Researcher: The target is a TIGR03067 domain-containing protein, with this sequence: MKALVFITLAVGLVLGADDDESARDLAALQGSWTLVSSEVNGESTSDQPEKLSLVVSNAQYATMKDSRRTLYSLRLEPSTDPRAFELTLKDGPAKGQILKGIYKLEGDRFTVCHGLTPQDDRPVEFSTGAESGHTLIVWRRTKSRP

The starting design is a 67-residue minibinder: EEEEEKFDELIEELLKFLDEKEKKLEKDGNGNEKEKKKIKKIRRLLYEARFFKYPPDEIEKELKKIV

Predicted structure:
């Protein structure tokens, strides 16, 4: 048993180093997040205070506002710089649409920059410009609630 | 829940309508830059509204600024 585990781990290290870091970031992302700020096409979006939130549960990325929920599948690719991620819409008439983005996780702060349409290119930096089609969002971890 | 599905359905239908209108403007050629710019702004608003879950009143208010 233990020798087999060692061989499995050794092969895994050669083939799946990105998988380990992806799992680590995914684990760190688990939980609830509150919107701190958002920007679209270089302009701050209208203040939508205390309404939009994010829950990450396993590989599910759920944005919530009041009782309205949108579910995405989250895929991380931390081997790139900036670290890449994708959101794939799971439900509704737009199911399967992919938003391409980059992320960074700094303690209780989760910053993403991604396109709003499937045709938008993945951003290369954490900023938005006029007519970029990108949004920049800063999330902060929410304390546990019942 | 049914209302969330209807909202997403409406957004997708409007996006399809804008795509068709844009195709017609491209076929018509010159002189439609103002209308093309409006279509681009409305498309952006619809994608924004879907992602950020804008209420219908907010969408209507923002649309009035474009048209």
């Amino acid at each position: 048993m233990k020798a087999l585990v060692f061989i499995t781990l050794a092969v895994g290290l050669v083939l799946g180093a990105d998988d380990d870091e992806s799992a680590r970031d995914l684990a760190a992302l688990q939980g609830s997040w509150t919107l701190v700020s958002s920007e679209v096409n270089g302009e701050s979006t209208s203040d939508q205070p205390e309404k939009l939130s994010l829950v990450v549960s396993n590989a599910q990325y759920a944005t919530m506002k009041d009782s309205r929920r949108t579910l995405y599948s989250l895929r991380l690719e931390p081997s790139t710089d900036p670290r890449a991620f994708e959101l794939t819409l799971k439900d509704g008439p737009a199911k399967g649409q992919i938003l391409k983005g980059i992320y960074k996780l700094e303690g209780d702060r989760f910053t993403v920059c991604h396109g709003l349409t499937p045709q938008d290119d993945r951003p290369v930096e954490f900023s938005t410009g006029a007519e970029s089609g990108h949004t920049l969002i800063v999330w902060r971890r929410t304390k546990s609630r019942p | 829940e049914e209302e969330e599905e209807k909202f997403d359905e409406l957004i997708e239908e409007l996006l399809k309508f804008l795509d068709e209108k844009e195709k017609k403007l491209e076929k018509d050629g010159n002189g439609n830059e103002k209308e093309k710019k409006k279509i681009k702004k409305i498309r952006r608003l619809l994608y924004e509204a879907r992602f950020f879950k804008y209420p219908p009143d907010e969408i209507e208010k923002e649309l009035k600024k474009i048209v």

How does it sit on the target?

Modeller: It has three helices, but the prediction cannot place it on the target with confidence. All structures and outcomes here are computed, so treat them as plausible estimates rather than measurements.

Researcher: Call the best design at any point the parent sequence. Suppose the binder has aspartate in place of Glu12 and phenylalanine in place of Tyr47. Is that an upgrade?

Modeller: No, the prediction is more of a wash, and neither is kept. One shortens an acidic side chain in helix 1, the other removes a hydroxyl in helix 2, and the placement stays uncertain.

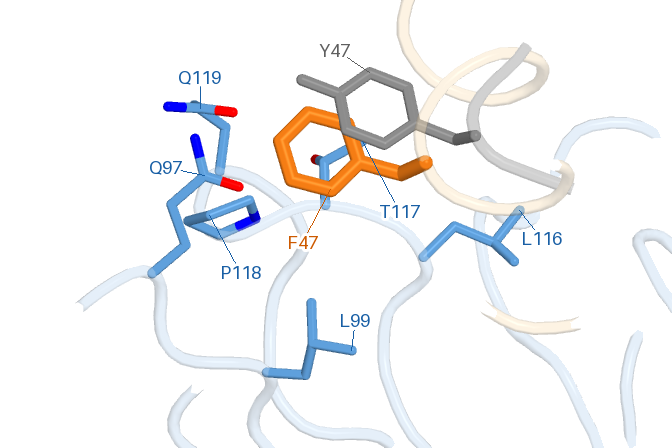
Phenylalanine (new side chain, orange) in place of Tyr47 (old side chain, gray), with target residues including Leu99, Leu116 and Pro118 in blue. Throughout, dashed lines are the polar contacts of just the one model drawn; only those that persist from model to model count as bonds in the text.

Researcher: How does a design with leucine in place of Glu9 and histidine in place of Phe52 rank?

Modeller: Below the parent sequence in predicted binding. Helix 1 loses a charge and helix 2 gets a more polar ring, but without a reliable pose, no contact explains the drop.

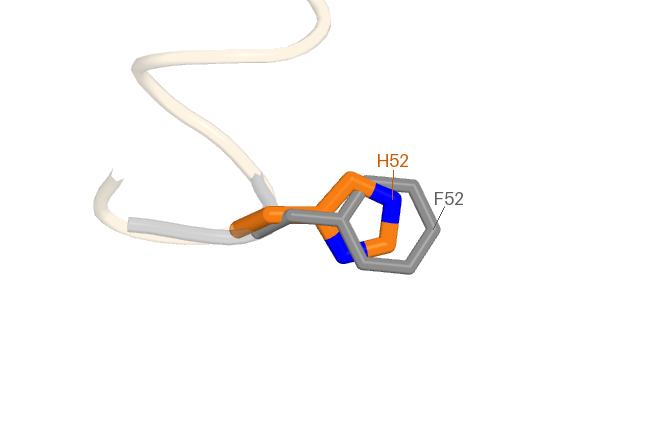
Histidine in place of Phe52, with the old binder laid onto the new pose and no target residue close enough to draw.

Researcher: What follows from asparagine in place of Asp8 and tryptophan in place of Glu48?

Modeller: Weaker predicted engagement. Helices 1 and 2 each give up a negative charge, and despite its large new ring the binder still finds no definite site.

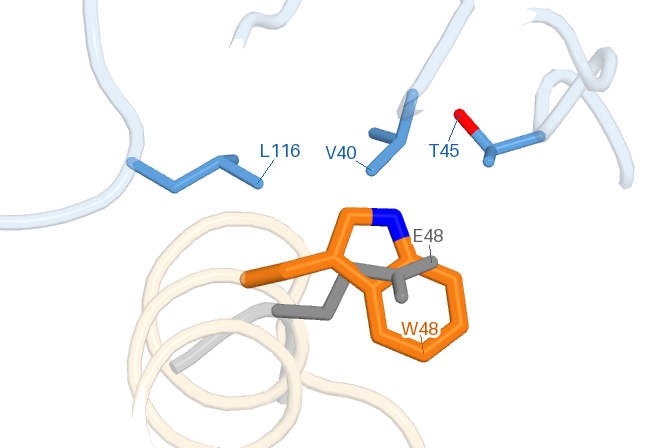
Tryptophan in place of Glu48, with target Val40, Thr45 and Leu116.

Researcher: Take phenylalanine in place of Tyr54 and lysine in place of Glu58: better, worse or equivalent?

Modeller: Equivalent, as modelled. Removing a hydroxyl from the loop after helix 2 and reversing a charge in helix 3 leaves the pose unresolved.

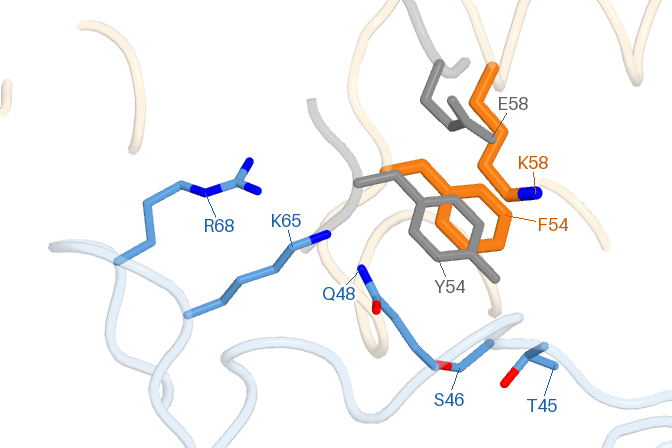
Phenylalanine in place of Tyr54 and lysine in place of Glu58, with target residues including Thr45, Lys65 and Arg68.

Researcher: Does the binder lose affinity with lysine in place of Glu48 and tyrosine in place of Phe52?

Modeller: No, predicted affinity is about the same. Helix 2 takes a charge reversal and an extra hydroxyl, but a tie between two uncertainly placed designs says little about either position.

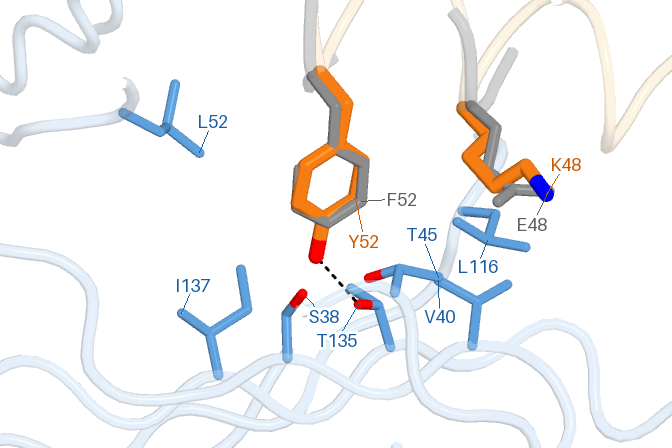
Lysine in place of Glu48 and tyrosine in place of Phe52, with target residues including Ser38, Val40 and Leu52.

Researcher: Would tryptophan in place of both Glu48 and Phe51 be an upgrade?

Modeller: No, a predicted downgrade. More aromatic bulk on helix 2 does not settle the binder onto the target, so the cause cannot be read from contacts.

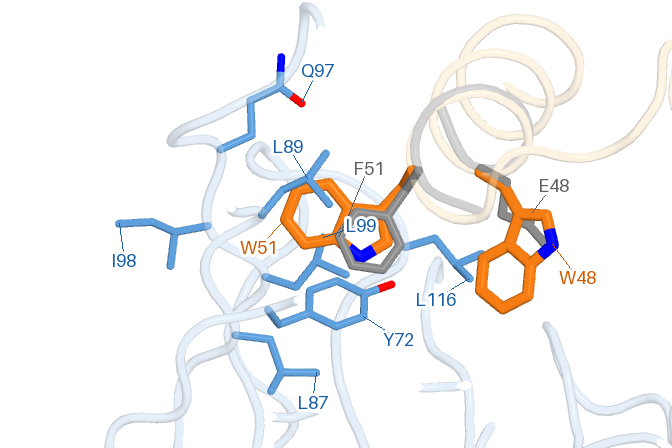
Tryptophan in place of Glu48 and Phe51, with the old binder laid onto the new pose and target residues including Tyr72, Leu99 and Leu116.

Researcher: Where does leucine in place of Phe52, with glutamate in place of Lys53, rank?

Modeller: Below the parent sequence in the prediction, so the starting design stays. Helix 2 loses an aromatic ring and the adjoining loop has a charge reversed, again with no trustworthy pose to interpret.

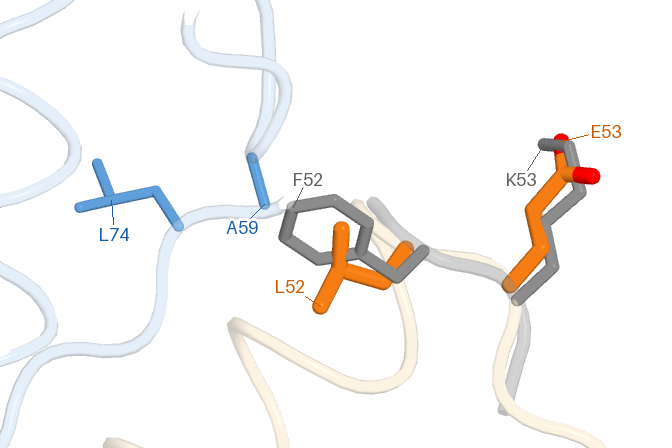
Leucine in place of Phe52 and glutamate in place of Lys53, with the old binder laid onto the new pose and target Ala59 and Leu74.

Researcher: What do you expect from asparagine in place of Glu5 and tryptophan in place of Lys53?

Modeller: Stronger predicted engagement, and both substitutions enter the parent sequence. The binder now has a defined pose. Its loop residue Trp53 lies against target Leu52, Thr63, Met64, Lys65, Arg68, Arg69 and Thr70. A broad, neutral ring can cover the carbon portions of these strand residues, whereas lysine brings positive charge to an already basic patch. Binder Asn5, in helix 1, makes no lasting contact, so tryptophan is the likelier contributor, though the pair is not separated.

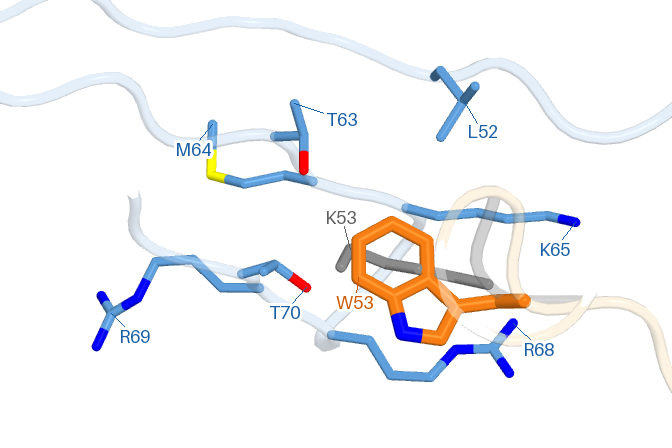
Tryptophan in place of Lys53, with target residues including Leu52, Thr63, Lys65 and Arg68.

Researcher: Evaluate phenylalanine in place of Glu9 and isoleucine in place of Arg50.

Modeller: A far better binder by prediction, and both are carried forward. In helix 2, Arg50 hydrogen-bonds to target Gln97, while Ile50 instead rests on target Pro93. In helix 1, Glu9 only grazes that proline, and Phe9 has no steady contact.

Elsewhere, binder Ile11 also reaches Pro93, binder Lys41 forms a salt bridge with target Glu131, and binder Arg43 meets target Thr117. Binder Glu4 lets go of target Arg68 and Arg69, and binder Glu48 leaves target Leu116. Nonpolar packing around the proline ring plausibly helps, but neither substitution can take sole credit.

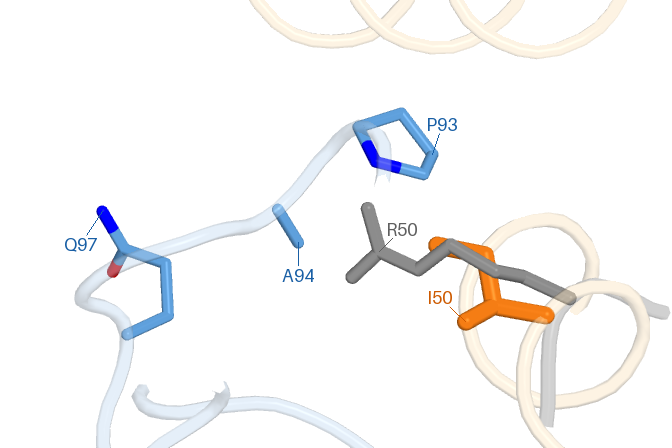
Isoleucine in place of Arg50, with target Pro93, Ala94 and Gln97.

Researcher: Is affinity lost with arginine in place of Lys37 and lysine in place of Trp53?

Modeller: No, computed affinity is preserved, and the parent sequence stands. Position 37, in helix 2, stays off the interface. Lys53 keeps much of tryptophan's packing and the hydrogen bonds to target Arg68 and Thr70, adding one to Thr63. Binder Tyr47 also picks up target Leu89 and Gln97. Tryptophan therefore seems dispensable in this background, perhaps because other contacts now hold the pose.

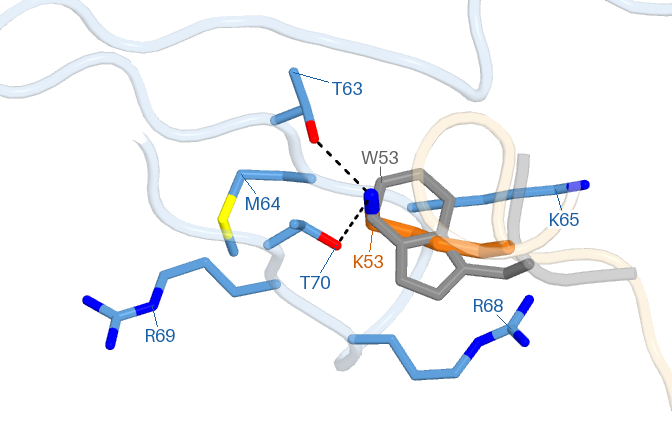
Lysine in place of Trp53, with target residues including Thr63, Arg68 and Thr70.

Researcher: Suppose it has phenylalanine in place of Asp8 and tyrosine in place of Trp53. An upgrade?

Modeller: No, a modelled downgrade. Position 8, in helix 1, touches target Pro93 either way. Tyr53 covers much the same patch as tryptophan and hydrogen-bonds to target Thr63 and Thr70. These contacts don't explain the loss, and either substitution could be responsible.

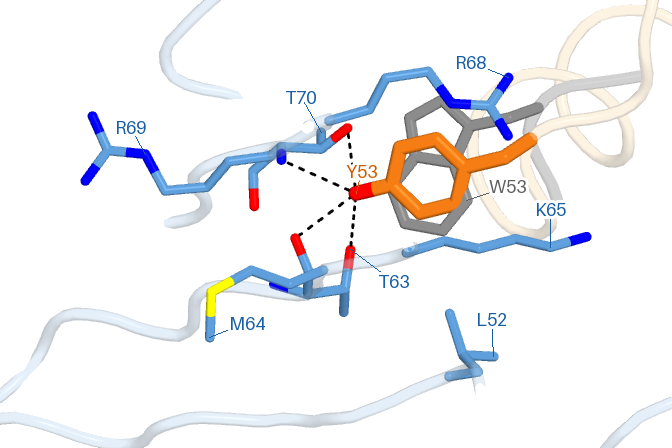
Tyrosine in place of Trp53, with target residues including Leu52, Thr63 and Thr70.

Researcher: How should aspartate in place of Tyr47, with leucine in place of Phe52, be ranked?

Modeller: Far below the parent sequence in predicted binding, and the pose becomes uncertain again. Binder Tyr47 normally lies against target Ala94, Leu99, Leu116, Thr117 and Pro118, and binder Phe52 against target Ser38, Val40, Thr45 and Leu52. A short, charged aspartate is a poor match for the first, largely nonpolar patch, and leucine offers no flat ring to the second. Both may contribute.

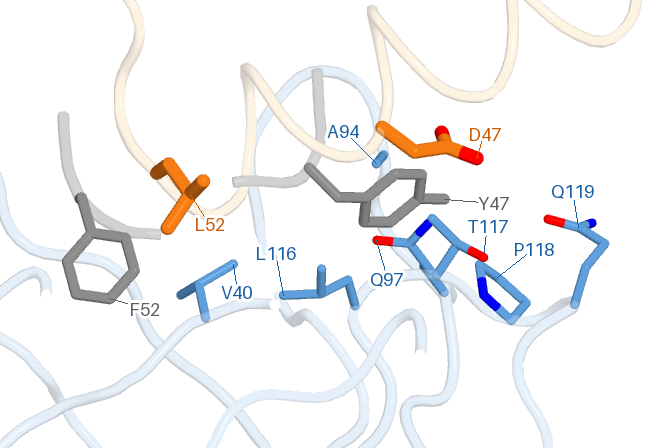
Aspartate in place of Tyr47 and leucine in place of Phe52, with target residues including Val40, Leu116 and Pro118.

Researcher: Predict the consequence of glycine in place of Ala49 and leucine in place of Val67.

Modeller: Stronger engagement is expected, and both join the parent sequence. Neither position, one in helix 2 and the other at the chain's end, has steady target contact before or after. However, binder Phe51 leaves target Ile137 and gains Leu99 and Leu116. Glycine usually destabilizes helices, so the benefit may come from a shift in the binder's own packing that reseats this ring, but that is an inference.

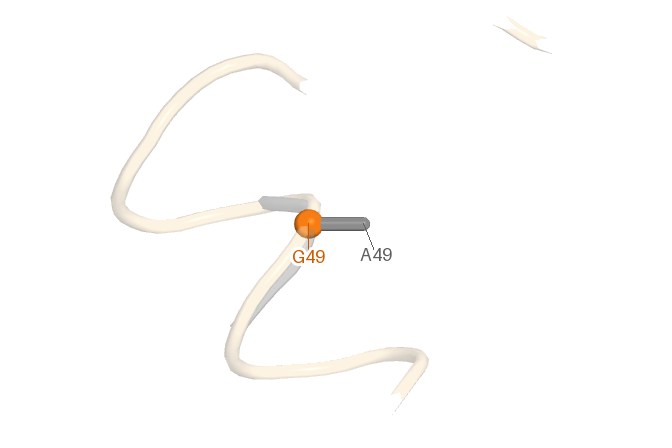
Glycine in place of Ala49, with no target residue close enough to draw.

Researcher: Aspartate in place of Glu4 and asparagine in place of Phe52: better, worse or equivalent?

Modeller: A far worse binder, as computed. Position 4, in helix 1, has no stable contact in either form. Phe52 sits against target Ser38, Val40 and Leu52, and the small, polar asparagine holds none of them, which probably explains the fall.

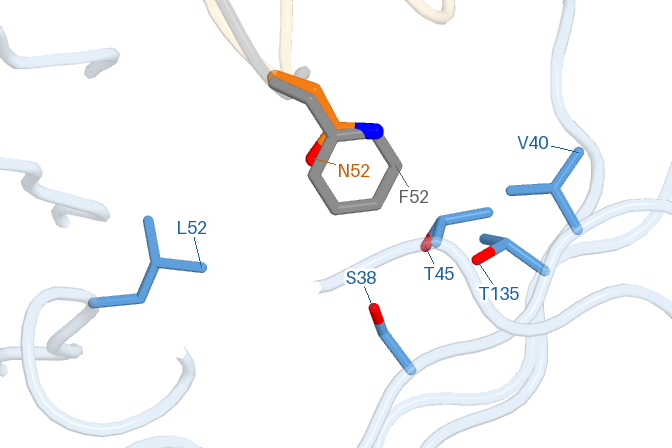
Asparagine in place of Phe52, with target residues including Ser38, Val40 and Leu52.

Researcher: Does leucine in place of Ile42, together with asparagine in place of Phe52, cost affinity?

Modeller: Yes, a great deal of predicted affinity is lost. Position 42, in helix 2, remains off the interface. Asn52 makes a backbone hydrogen bond to target Lys65, but the ring's packing is gone. Binder Phe51 also loses target His114, and binder Trp53 loses target Leu52, suggesting that Phe52 helps seat its neighbours.

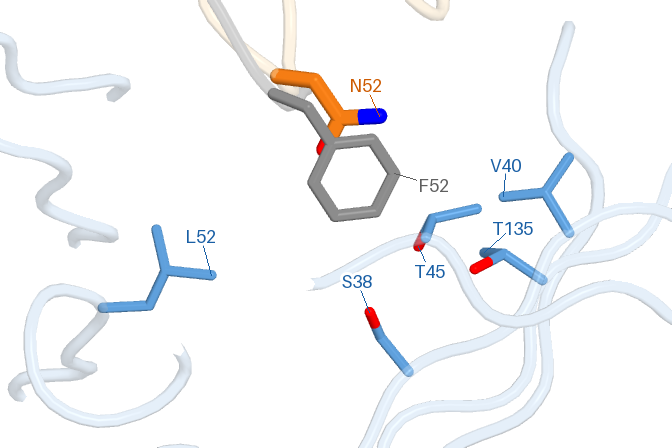
Asparagine in place of Phe52, with target residues including Val40, Thr45 and Leu52.

Researcher: Would aspartate in place of Glu4 and arginine in place of Lys21 be an upgrade?

Modeller: No, a wash in the prediction, and neither is kept. Both helix 1 substitutions preserve charge. Asp4 just brushes target Arg68, and position 21 has no steady contact. Since Asp4 is tolerated here, Asn52 looks responsible for the earlier loss when those two are paired.

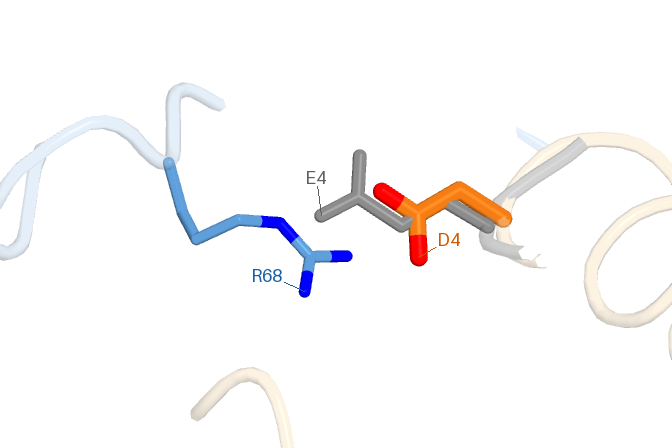
Aspartate in place of Glu4, with target Arg68.

Researcher: Where does a design with asparagine in place of Phe52 and glycine in place of Trp53 rank?

Modeller: Far below the parent sequence in modelled binding. Asn52 trades packing for a hydrogen bond to target Lys65. Gly53, with no side chain, reduces tryptophan's broad contact to a faint touch on target Arg68, and binder Phe51 loses target Leu116. The other Asn52 designs also fall steeply, so glycine's share is unclear.

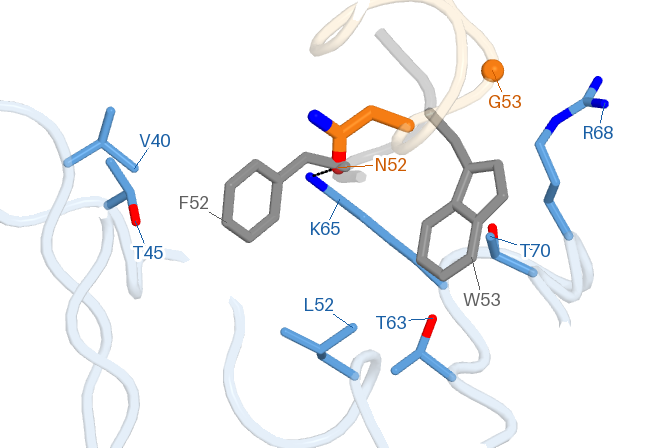
Asparagine in place of Phe52 and glycine in place of Trp53, with target residues including Val40, Leu52, Lys65 and Arg68.

Researcher: What follows from tyrosine in place of both Glu12 and Phe52?

Modeller: Weaker predicted engagement. Position 12 contacts target Pro93 either way. Tyr52 keeps the packing against target Ser38, Val40 and Leu52 and adds a hydrogen bond to Thr135, so the contacts offer no clear cause. That bond may not repay taking the hydroxyl out of water, or the cost may lie with Tyr12.

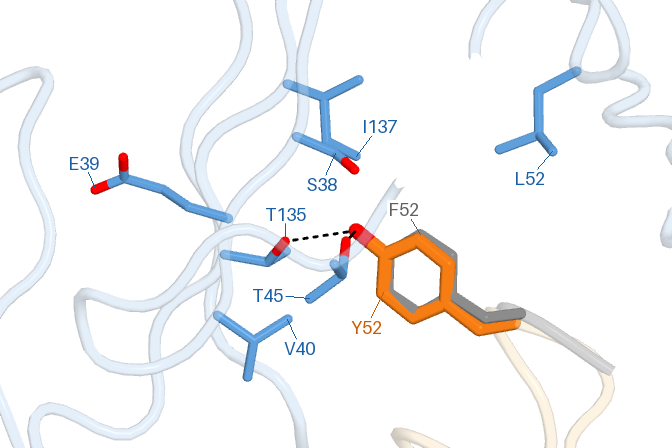
Tyrosine in place of Phe52, with target residues including Ser38, Val40, Leu52 and Thr135.

Researcher: Which design is best overall?

Modeller: The predictions favor this sequence: EEEENKFDFLIEELLKFLDEKEKKLEKDGNGNEKEKKKIKKIRRLLYEGIFFWYPPDEIEKELKKIL

It has asparagine in place of Glu5, phenylalanine in place of Glu9, glycine in place of Ala49, isoleucine in place of Arg50, tryptophan in place of Lys53 and leucine in place of Val67. Its interface is confidently modelled, and its predicted binding is far better than the starting design's.

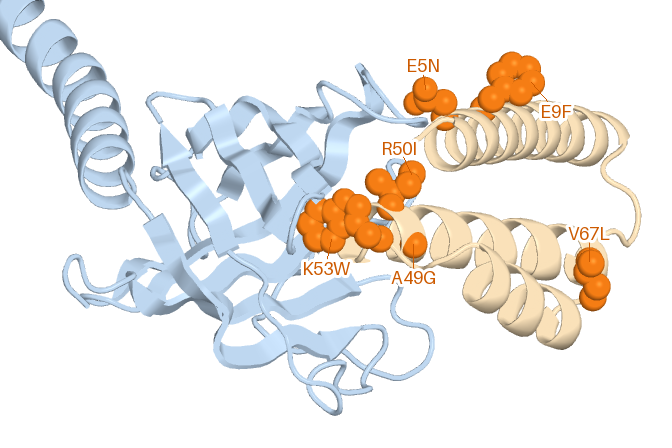
The final complex, with the target pale blue, the binder pale orange and the side chains that differ from the start as orange spheres.

Researcher: What does this target want from a binder?

Modeller: The predictions favor an aromatic cluster on helix 2 and the following loop. Binder Tyr47 and Phe51 cover the nonpolar surface around target Leu99 and Leu116, while binder Phe52 meets target Ser38, Val40 and Leu52. Phenylalanine at 52 is the best-supported preference. Position 53 seems to suit a side chain that can lie along the target's strands and hydrogen-bond to Thr70: tryptophan serves, as does lysine once the pose is established.

Around that cluster, the favored design sets its nonpolar Ile11 and Ile50 against target Pro93, and its Arg44 forms a salt bridge with target Asp120, although no substitution tests that bridge. The predictions argue against small polar residues at 52 and, less directly, against aspartate at 47 or tryptophan at 48. Every design changes two residues, so these preferences remain inferences, but they consistently favor keeping the packing at 52 over trading it for a hydrogen bond.